The target was the ferredoxin subunit of anthranilate 1,2-dioxygenase.

Target sequence: MTEATLAEWHPLGAIDEFTEDEPAARVAGQKPIAVFRIGDELFAMHDLCSHGHARLSEGYVEDGCVECPLHQGLIDIRTGAPKCAPITEPVRVYPIRIVDGQVEVNVG

Starting binder: SNDNIADREFLKQVFLQNKKTGEFLLAQVWKVTFKGKVTYLVYVVEKNKKGEFKDSDFKFDTEAEAMAEFKKKEEEFKKAHQ

All structures and changes in binding described here were computed, not measured.

## Trial 1: Position 55

D55E lengthened a residue in the binder's fourth strand that formed a salt bridge with target K83. By the score, the variant was far inferior to the parent, the best design so far. E55 kept the bridge but lay near target D76, suggesting that the longer acid reached into repulsion.

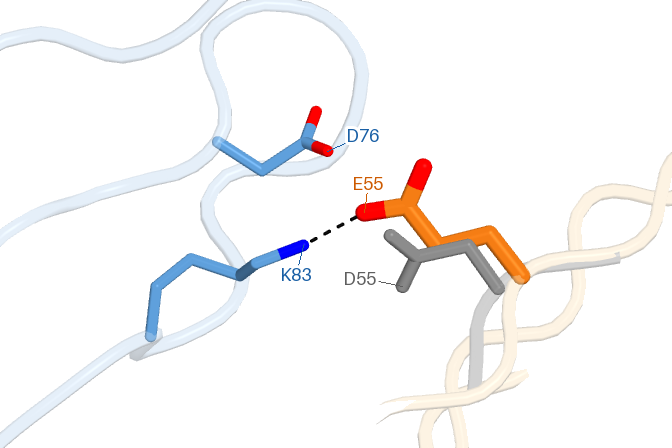
D55E near target D76 and K83, with the old side chain gray, the new one orange and target residues blue. In every panel, a dashed line is a polar contact in that particular model; only those that persist from model to model count as bonds in the text.

## Trial 2: Position 24

F24V shrank a second-strand residue that rested against target P82. The mutation was expected to hurt greatly. No reliable pose emerged, perhaps because valine could not replace the broad face that an aromatic ring offers proline.

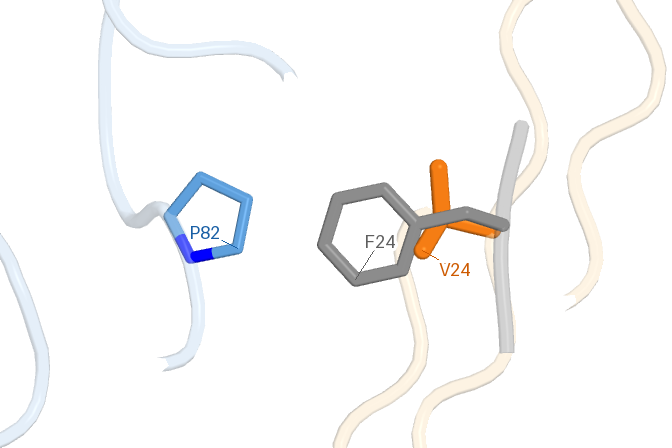
F24V beside target P82.

## Trial 3: Positions 2 and 28

In N2E + Q28H, binder N2 had touched target I15, while Q28 had packed against target T79 and hydrogen-bonded to its backbone. The model rated this pair far less likely to bind. H28 kept those interactions, E2 lost steady contact, and binder D55 now lay near the like charge of target D76. Neither mutation could be blamed alone.

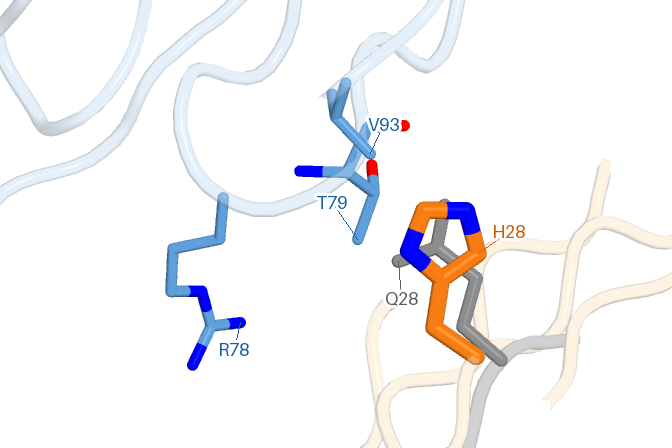
Q28H among target R78, T79 and V93.

## Trial 4: Position 10

F10L replaced a first-strand ring that lay against target P95. It was superior by the score and entered the parent. L10 only grazed target V93 and P95, so added contact did not explain the gain; a smaller side chain may have let its neighbors settle better.

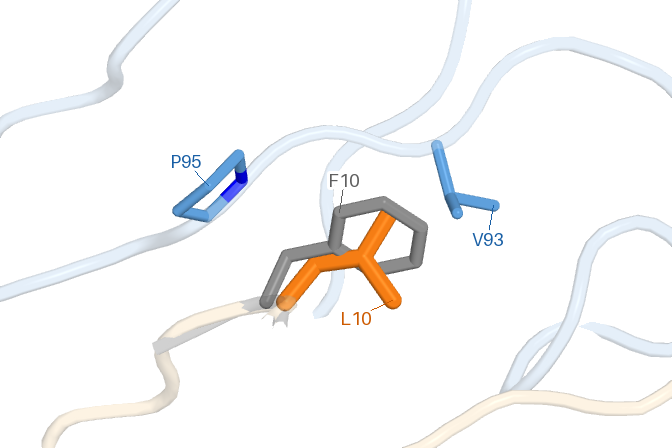
F10L with target V93 and P95.

## Trial 5: Position 55

D55Y put an aromatic ring in place of the acid paired with target K83. Binding became much less likely, by the model. Y55 packed against K83 and hydrogen-bonded to the backbone of target P82, but the salt bridge vanished and binder L26 left target T79. Together with D55E, this suggested that both charge and short reach mattered.

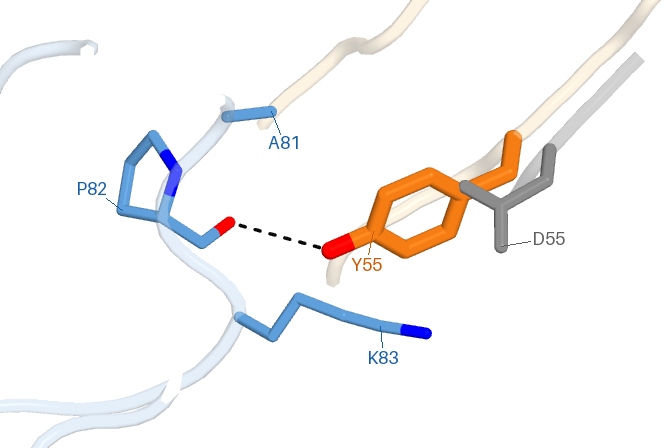
D55Y alongside target A81, P82 and K83.

## Trial 6: Positions 5 and 15

I5V + F15G trimmed a loop residue nestled among target I15, D40, L42 and I98, and removed a first-strand ring lying on target E89 and P90. The pair was far inferior by the score, and the binder could not be placed reliably. Lost packing or a strand loosened by glycine could have been responsible.

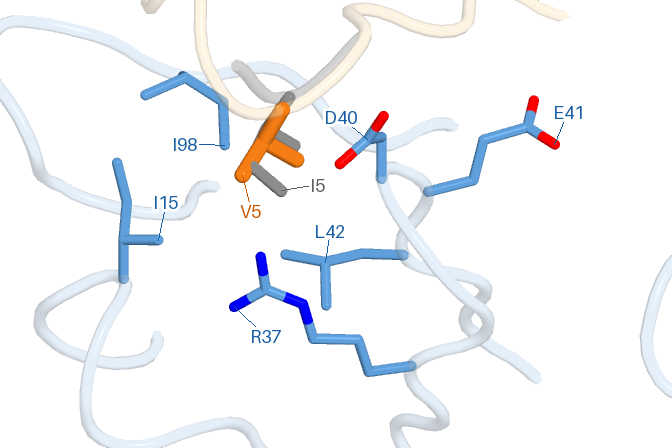
I5V amid target I15, D40, L42 and I98.

## Trial 7: Position 34

F34E swapped a second-strand ring touching target D40 for an acid. It was expected to hurt. E34 made no stable contact, and although binder N4 now met D40, binder A6 lost its backbone hydrogen bond there and I5 left target I15. Lost packing or repulsion from D40 may have shifted the binder's loop.

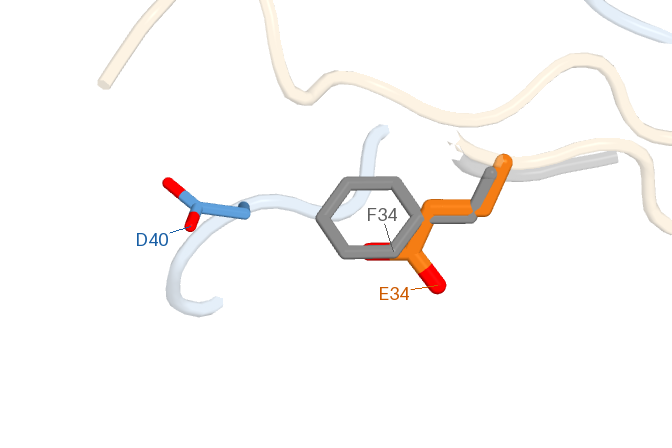
F34E near target D40.

## Trial 8: Position 2

N2Y enlarged a loop residue that had no lasting target contact in this parent. The two designs were about level by the score, so the parent stayed. Y2 found no steady partner either, which probably explained the tolerance.

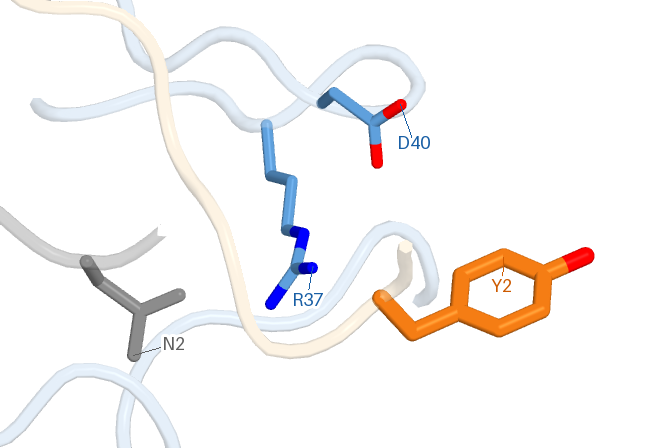
N2Y with target R37 and D40, the old binder overlaid on the new pose.

## Trial 9: Position 8

R8I replaced a first-strand arginine that formed a salt bridge with target E41, packed against target F43 and shared a backbone hydrogen bond with target I96. By the model, the variant was far less likely to bind. It had no dependable pose, plausibly because isoleucine lacked arginine's charge and reach.

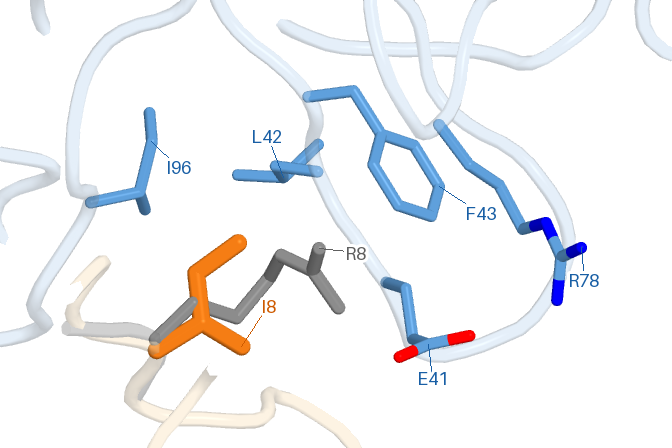
R8I with target E41, F43 and I96, the variant overlaid on the earlier design's pose.

## Trial 10: Positions 15 and 34

F15M + F34N removed the rings that met target E89 and P90 (binder F15) and target D40 (binder F34). Together they were expected to hurt badly. The predicted complex was too uncertain to interpret; lost aromatic packing was a possible cause, at either site or both.

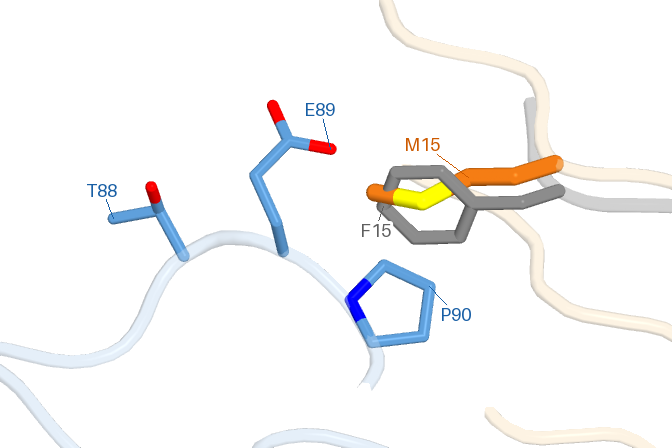
F15M beside target T88, E89 and P90.

## Trial 11: Position 8

R8W put tryptophan where arginine had engaged target E41, F43 and I96. The result was far inferior by the score. The binder adopted a different pose, with W8 against target P90, V91 and R92. Bulk apparently could not substitute for the salt bridge.

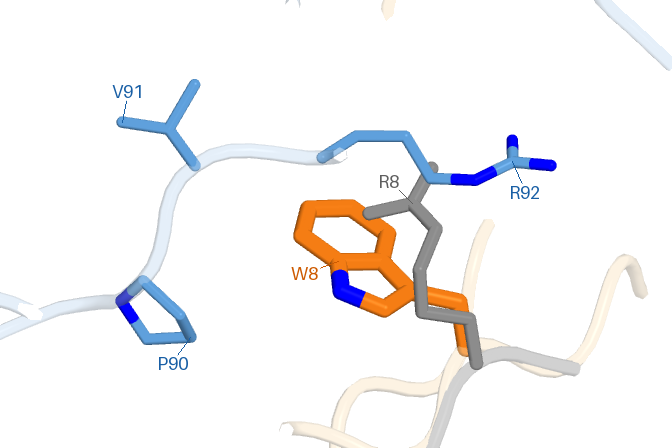
R8W with target P90, V91 and R92, the old binder overlaid on the new pose.

## Trial 12: Positions 7 and 41

D7A + L41E changed a first-strand acid that touched target R97 and hydrogen-bonded to the backbone of target I98, plus a third-strand leucine without steady target contact. The model found the pair more likely to bind, and both mutations were carried forward. A7 still touched R97 but lost the hydrogen bond, while binder E41 had no stable partner. These contacts did not explain the gain, and neither mutation was tested alone.

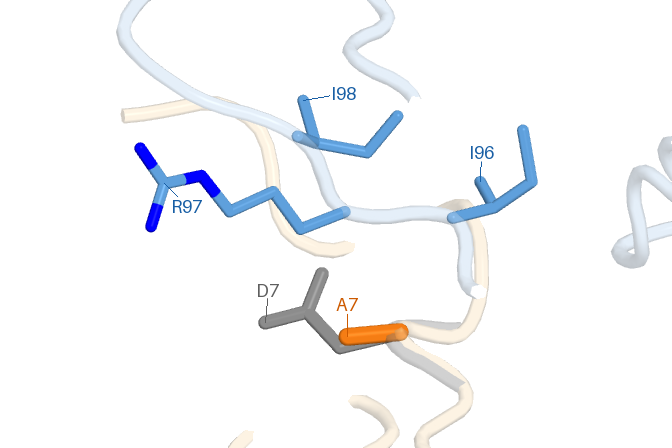
D7A alongside target I96, R97 and I98.

## Trial 13: Position 4

N4K added positive charge to a loop residue that brushed target D40. It was expected neither to help nor to hurt, and was not kept. K4 also just skimmed D40, probably too loosely for the opposite charges to matter.

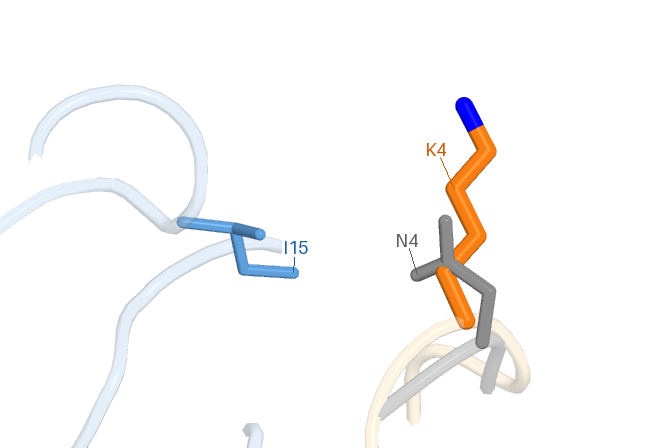
N4K shown with target I15.

## Trial 14: Position 43

Y43L replaced a third-strand tyrosine lying against target R78 and T79. Superior by the score, this variant became the parent. L43 kept those contacts, and binder V45 now reached T79 too. The smaller hydrophobic side chain may have let the strand fit this target loop more closely.

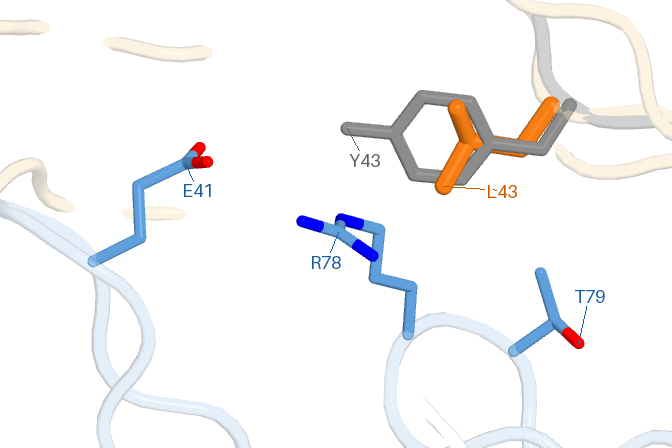
Y43L near target E41, R78 and T79.

## Trial 15: Positions 7 and 8

A7I + R8M altered the alanine on target R97 and the arginine engaging target E41, F43 and I96. Binding was far less likely, by the model. I7 still touched R97, while M8 packed against target E41 and F43 and kept the backbone bond. The missing salt bridge was the likeliest cause, consistent with R8I and R8W, though A7I could have contributed.

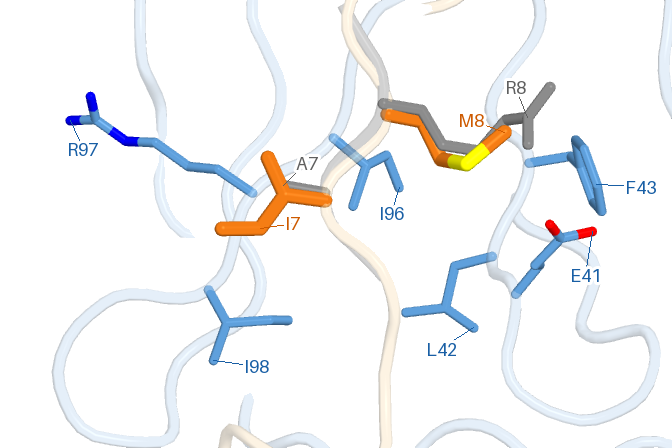
A7I + R8M with target E41, F43, I96 and R97.

## Trial 16: Positions 5 and 30

I5W + W30M enlarged the loop residue among target I15, D40, L42 and I98, and shrank a second-strand residue on target V93. The combination was expected to hurt severely. W5 retained only I98, and M30 merely grazed target R78 and V93. Binder E9 gained contact with target W9 and P95, but binder A6 and F34 left target D40. Tryptophan may have been too large for position 5, though the mutations were not separated.

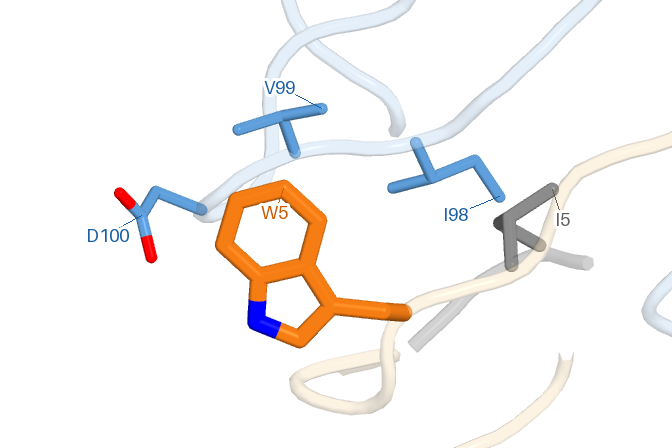
I5W with target I98, V99 and D100, the old binder overlaid on the new pose.

## Trial 17: Position 26

L26K introduced a charge into a second-strand site packed against target T79, A81 and P90. By the score, it was inferior. K26 kept those contacts, but binder F15 traded target E89 for P82, and binder Q17 lost a hydrogen bond to the backbone of target T88. Lysine probably suited this largely nonpolar patch poorly and disturbed its neighbors.

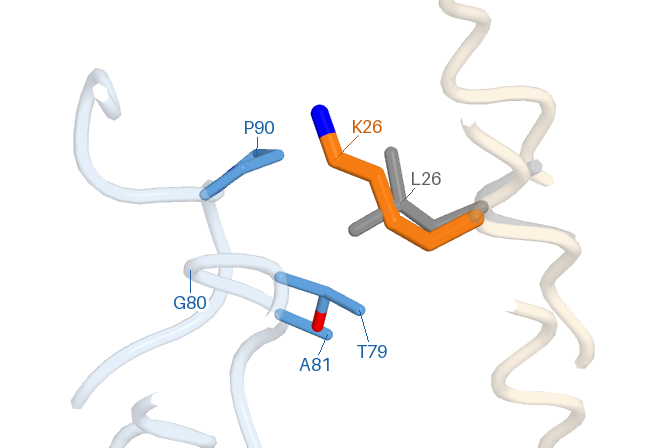
L26K among target T79, G80, A81 and P90.

## The resulting design

The best design came from trial 14 and carried D7A + F10L + L41E + Y43L. It was far superior to the start by the score, with a confidently predicted interface.

Final binder: SNDNIAARELLKQVFLQNKKTGEFLLAQVWKVTFKGKVTYEVLVVEKNKKGEFKDSDFKFDTEAEAMAEFKKKEEEFKKAHQ

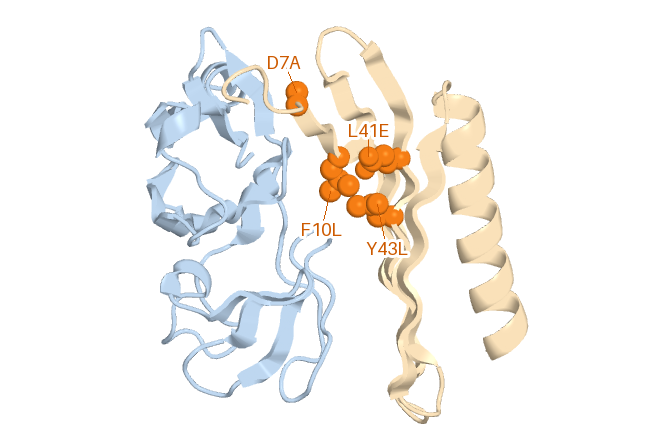
The final complex, with the target pale blue, the binder pale orange and side chains that differ from the start as orange spheres.

## What the target wants from a binder

The predictions favored arginine at binder position 8, paired with target E41, and aspartate at 55, paired with target K83 despite nearby D76. Hydrogen bonds from binder A6, R8, Q17 and Q28 to the target's backbone supported these salt bridges.

For packing, they favored isoleucine at 5 against target I15, L42 and I98, phenylalanines at 15 and 24 against target P90 and P82, and leucine at 26. Binder W30 and F34 added aromatic contact with target V93 and D40. The evidence for positions 5, 15 and 30 came only from paired mutations. Leucine was preferred to the original rings at 10 and 43. Binder A7 and E41 were favored as a pair, although the latter ended up near the like charge of target E41.

Changes at loosely engaged positions, such as N2Y and N4K, offered little. The predictions argued against giving up the salt bridge at 8 or 55, lengthening the acid at 55, shrinking the ring at 24, or introducing an acid at 34 or a lysine at 26.